Mutating a minibinder against endoribonuclease YbeY

The target was endoribonuclease YbeY from Colwellia psychrerythraea.

Target sequence: MAHVIDLQVACTPTKLPTKEQFQLWVDTALAEVSSSPNQDFELTIRLVNNEESQQLNKQYRDKDKPTNVLSFPFEVPDGIELNLLGDLIICIEVMKQEAQEQNKALFEHWAHLVIHGCLHLVGFDHISDTEALEMESIEITILEKLGISNPYLEQ

Starting binder: MTIEELIKRVKNYIEQLKKFYELYERLKKDGSDDEDNESLKEYAIKRMEKIILLIILIIELIIEKIKNQ

Every structure and every shift in binding described here was computed, and none was checked by experiment.

We begin with tyrosine 43 to phenylalanine, in the binder's second helix, where binding was predicted to hold. Tyr43 lay against the target's Arg46, Asp87 and Ile89 and hydrogen-bonded to Asp87. Phenylalanine gave up that bond but kept the packing, suggesting that the hydroxyl was dispensable. The starting design remained the parent sequence.

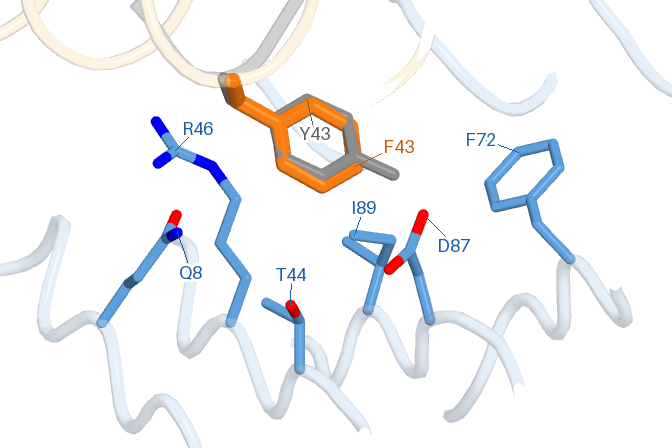
Tyrosine 43 to phenylalanine near target Arg46, Asp87 and Ile89, with the old side chain gray, the new one orange and target residues blue. Here and below, any dashes link polar atoms that lie close in one sampled model; the text counts only contacts that most of the models share.

Next came glutamate 22 to methionine with leucine 27 to valine, and the prediction was no change. Both sat in the first helix, at the edge of the interface. Met22 grazed target Gln59 as glutamate had, and Val27 lost a faint touch on target Gln55. Binder Leu23 picked up target Leu56, and binder Lys46 formed a salt bridge with target Asp6, to no evident benefit.

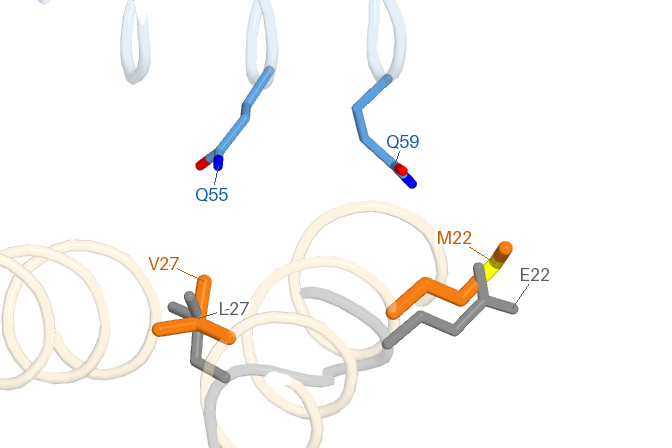
Glutamate 22 to methionine and leucine 27 to valine, with target Gln55 and Gln59.

Leucine 53 to alanine was computed to be a neutral change. The leucine had only brushed target Leu82, so shortening it probably sacrificed little buried surface.

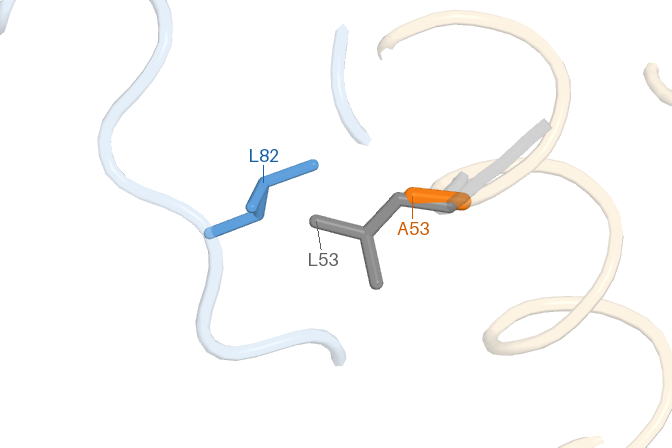
Leucine 53 to alanine, with target Leu82.

With arginine 26 to leucine, predicted affinity matched that of the parent sequence. The arginine's hydrogen bond to target Gln59 gave way to a slight contact with Gln55. Surface hydrogen bonds compete with water, which may explain why this one was not missed.

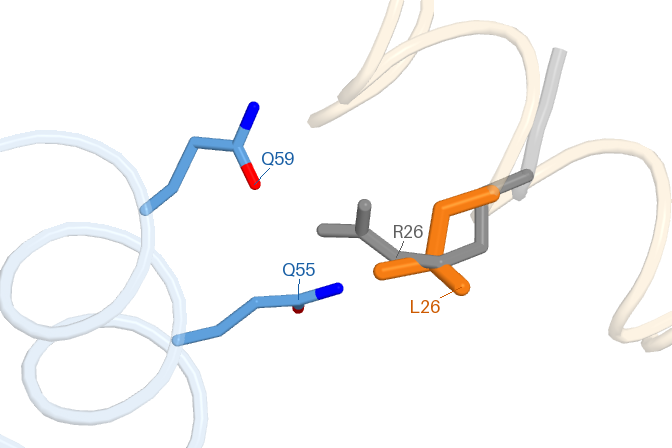
Arginine 26 to leucine, with target Gln55 and Gln59.

The leucine 57 to isoleucine variant, modelled with the target, seemed no different as a binder. Either isomer supplied a hydrophobic partner for the target's loop residues Ile80 and Leu82. Elsewhere, binder Leu6 came away from target Pro77 without apparent cost.

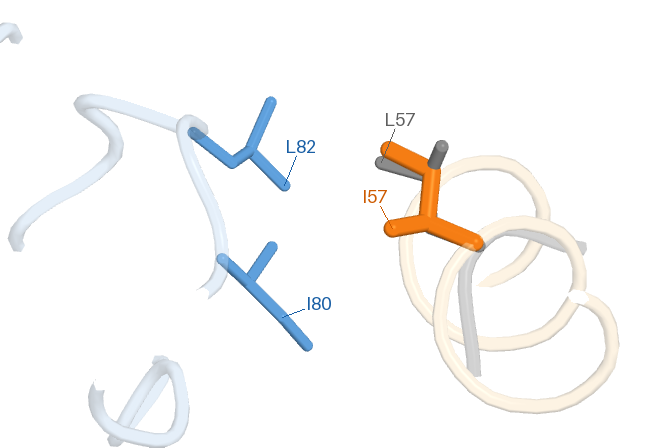
Leucine 57 to isoleucine, with target Ile80 and Leu82.

Predicted binding with leucine 40 to arginine held steady. Leucine had rested on target Glu52, while arginine reached both Glu51 and Glu52 and formed salt bridges with them. The charges matched, but the cost of stripping water from them may have cancelled the gain.

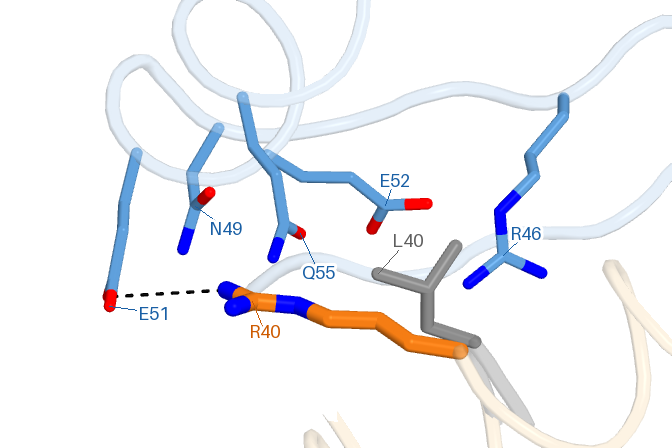
Leucine 40 to arginine, with target Glu51 and Glu52.

For aspartate 36 to threonine, binding was again expected to hold. Aspartate skimmed the target's Ala10, Arg46, Asn49 and Glu52, and threonine skimmed all but Asn49. Such loose contact apparently made little use of the negative charge.

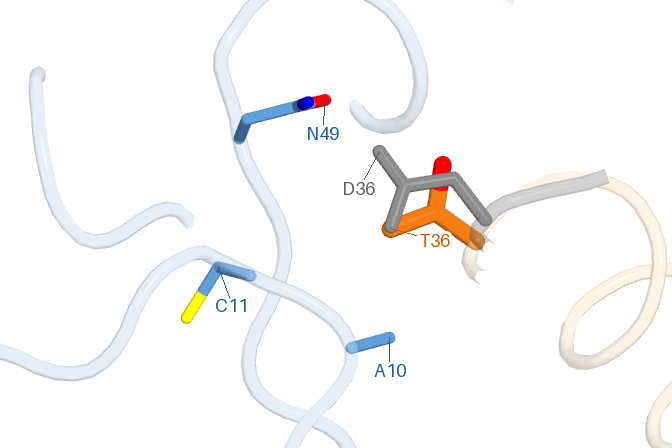
Aspartate 36 to threonine, with target Ala10 and Asn49.

We then looked at leucine 27 to valine with lysine 46 to alanine, and the predicted call was no effect. Val27 stayed just within reach of target Gln55, and neither lysine nor alanine at binder position 46 engaged the target consistently. Binder Leu23 again settled on target Leu56, and again that brought no advantage.

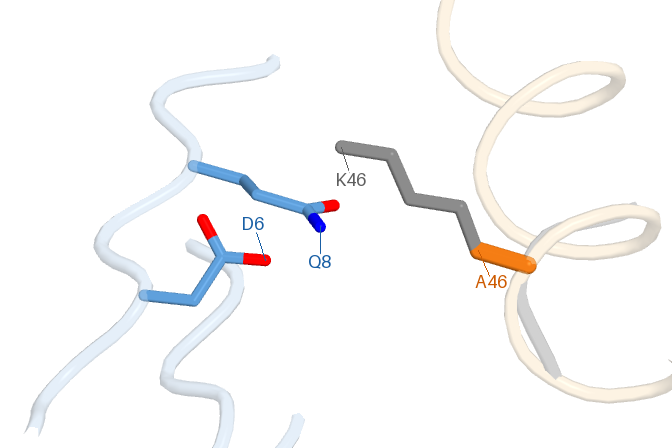
Lysine 46 to alanine, with target Asp6 and Gln8.

Arginine 9 to valine with aspartate 36 to glycine came out neutral in the prediction. Valine could not replace the arginine's hydrogen bond to the backbone of target Glu75, and binder Tyr13 lost its bond to the backbone of target Phe74. Gly36 shed the aspartate's weak contacts, while the bridge from binder Lys46 to target Asp6 reappeared. The binder seemed able to spare some of its bonds to this loop.

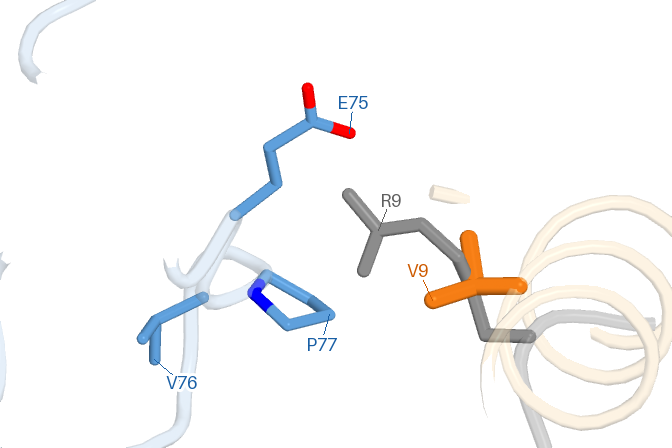
Arginine 9 to valine, with target Glu75, Val76 and Pro77.

For leucine 6 to lysine with phenylalanine 20 to methionine, computed affinity was about the same as that of the parent sequence. Lys6 left target Pro77, whereas Met20, still hydrophobic, took over the packing on target Tyr60. Binder Arg47 lost its bond to the target's Phe72 backbone and its packing on Phe74 and Asp87. Possibly in compensation, binder Gln16 gained a backbone hydrogen bond with target Tyr60, and binder Leu61 met target Gly79.

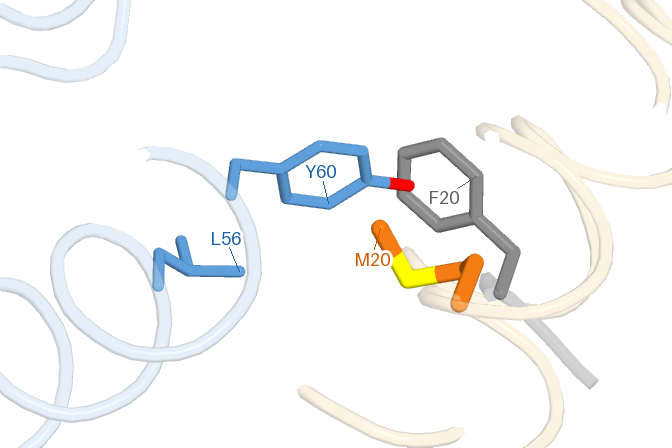
Phenylalanine 20 to methionine, with target Leu56 and Tyr60.

The variant combining glutamate 22 to phenylalanine with tyrosine 43 to aspartate was modelled as a far weaker binder. It could not be placed reliably on the target, so there were no new contacts to read. Aspartate would remove the ring that covered target Arg46 and Ile89 and put a negative charge beside target Asp87. That made it the likelier cause, although Phe22 was never tested separately.

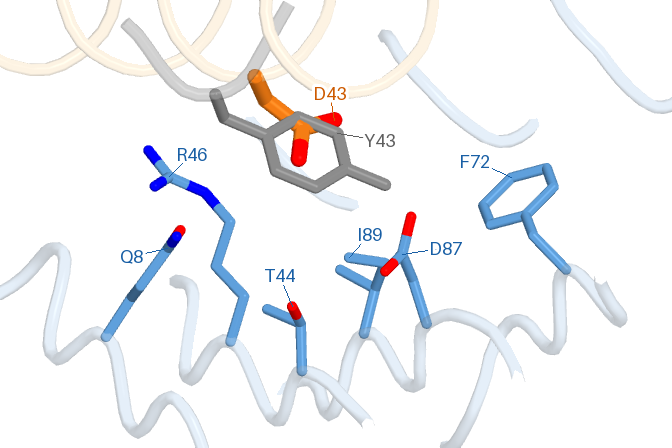
Tyrosine 43 to aspartate, with target Arg46, Asp87 and Ile89.

Predicted binding with arginine 26 to histidine and lysine 50 to phenylalanine worsened. His26 traded the bond to target Gln59 for a light touch on Gln55, as leucine had done harmlessly. Phe50 retained the lysine's packing on target Phe74 and Leu84, but binder Leu57 lost target Leu82, and the Lys46 bridge to target Asp6 returned. A rigid ring at position 50 may have disturbed the nearby fit, though the pair left that unproven.

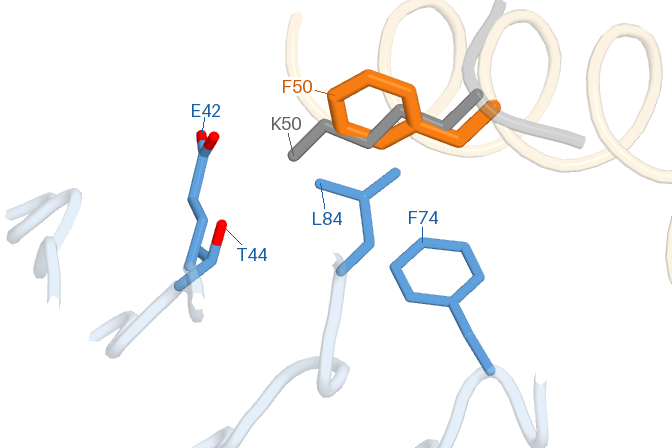
Lysine 50 to phenylalanine, with target Glu42, Phe74 and Leu84.

When arginine 9 to valine was paired with arginine 26 to lysine, binding was predicted to hold. As before, the bonds from binder position 9 and Tyr13 to the target's Glu75 and Phe74 backbones disappeared. Lys26 only grazed target Gln59. Neither arginine seemed essential in this parent sequence, which was still the starting design.

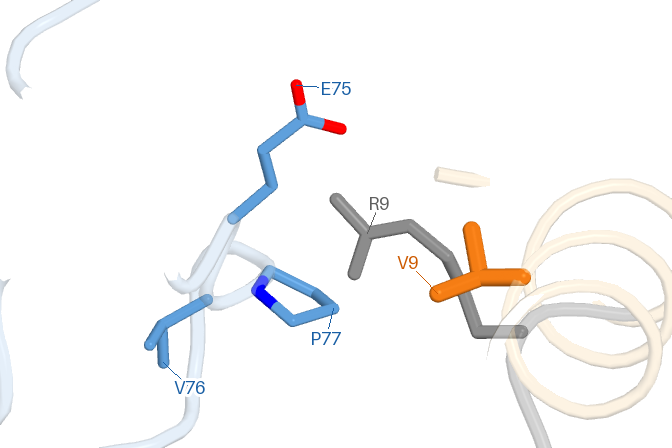
Arginine 9 to valine, with target Glu75, Val76 and Pro77.

Turning to isoleucine 51 to leucine, the prediction was enhanced binding. Isoleucine had scarcely reached target Phe74, while leucine packed against it. Moving the side chain's branch one carbon outward probably let it cover the aromatic ring better, and leucine also suits a helix well. This variant became the parent sequence.

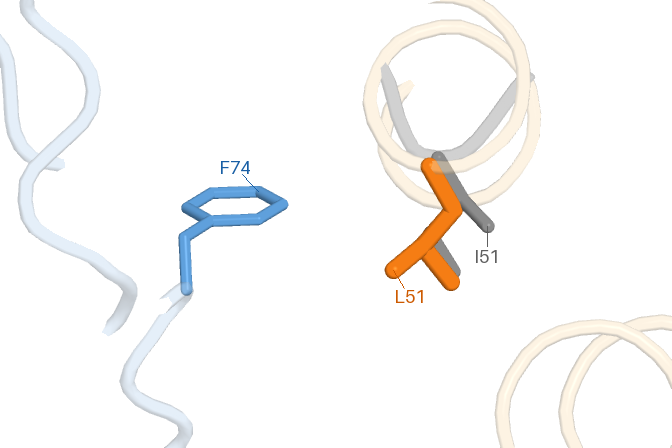
Isoleucine 51 to leucine, with target Phe74.

On that background, arginine 9 to isoleucine was a predicted setback. Ile9 exchanged the bond to the target's Glu75 backbone for a glancing contact with Pro77, and binder Tyr13 lost its bond to target Phe74. Valine had shed the same bonds without penalty in the earlier parent sequence, so their loss alone was an incomplete explanation. This time binder Leu54 also came off target Phe74, which may have mattered more. Arg9 stayed.

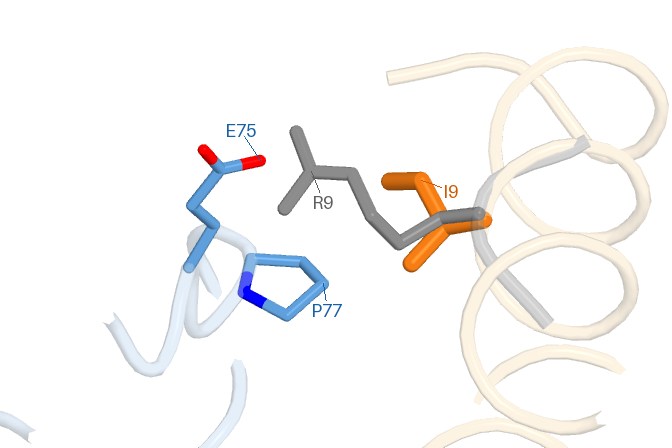
Arginine 9 to isoleucine, with target Glu75 and Pro77.

With tyrosine 13 to glutamine, computed affinity seemed level with the parent sequence. Tyrosine had hydrogen-bonded to the backbone of target Phe74 and Glu75, and glutamine kept the bond to Phe74. A polar side chain that reached the loop apparently sufficed, but the mutation was not carried forward.

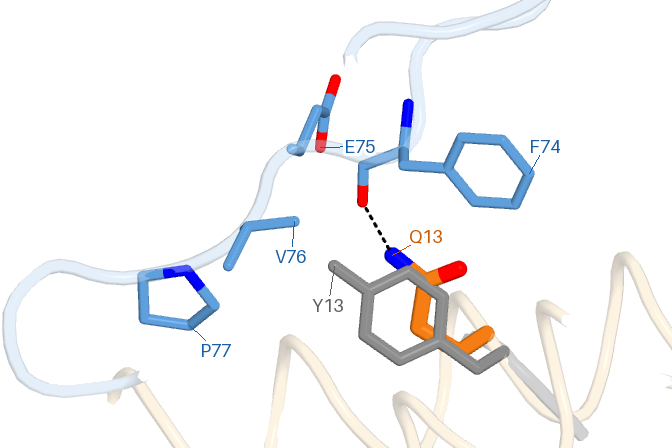
Tyrosine 13 to glutamine, with target Phe74 and Glu75.

The variant with glutamine 16 to serine and alanine 44 to leucine was modelled as a stronger binder. Neither original residue had lasting contact with the target. Ser16 now both hydrogen-bonded to target Tyr60 and packed against it, while Leu44 just reached target Leu56. Binder Leu23 and Leu54 also gained packing on target Leu56 and Ile80, respectively. A small polar residue and a larger hydrophobic one may together have seated the helices more snugly, but their contributions were not separated. Both were kept.

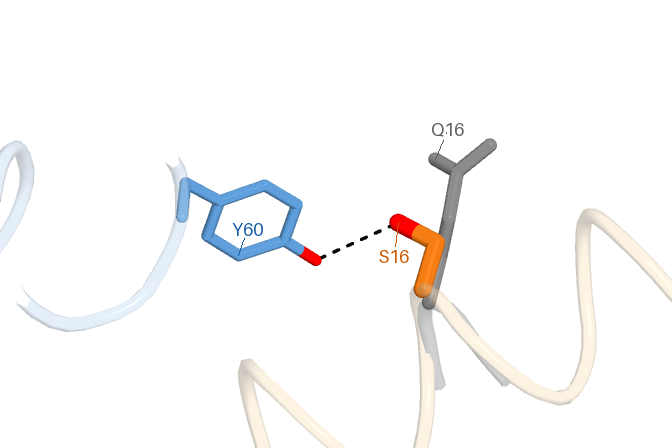
Glutamine 16 to serine, with target Tyr60.

That variant was the best overall. It differed from the start by Ser16, Leu44 and Leu51, and it was predicted to bind better, with a confidently modelled interface.

Final binder: MTIEELIKRVKNYIESLKKFYELYERLKKDGSDDEDNESLKEYLIKRMEKLILLIILIIELIIEKIKNQ

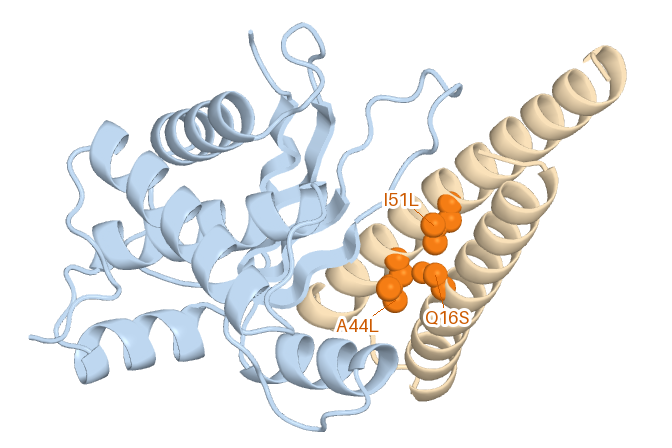
The final complex, with the target pale blue, the binder pale orange and the side chains that differ from the start as orange spheres.

So what did this target want? The predictions favored hydrophobic coverage of its loop from Phe74 to Leu84. Binder Leu51 and Leu54 met Phe74, and Leu54, Leu57, Ile58 and Leu61 gathered around Ile80, with isoleucine also acceptable at 57. Beside them, binder Arg47 paired with target Asp87 and Lys50 with target Glu42, while an aromatic ring at binder position 43, tyrosine or phenylalanine, covered target Arg46 and Ile89.

Around the target's Tyr60 and Leu56, the predictions favored Ser16 together with Leu44, alongside hydrophobic residues at binder positions 20 and 23. Polar side chains at binder positions 9 and 13 reached the target's loop backbone, though not every bond was needed.

The predictions argued against isoleucine at 9 and, less certainly because each came with a second mutation, aspartate at 43 and phenylalanine at 50. Extra salt bridges at the rim and changes at binder positions 27, 36 and 53 brought no predicted gain. The modelled improvements came with closer packing on the target's aromatic residues, Phe74 and Tyr60.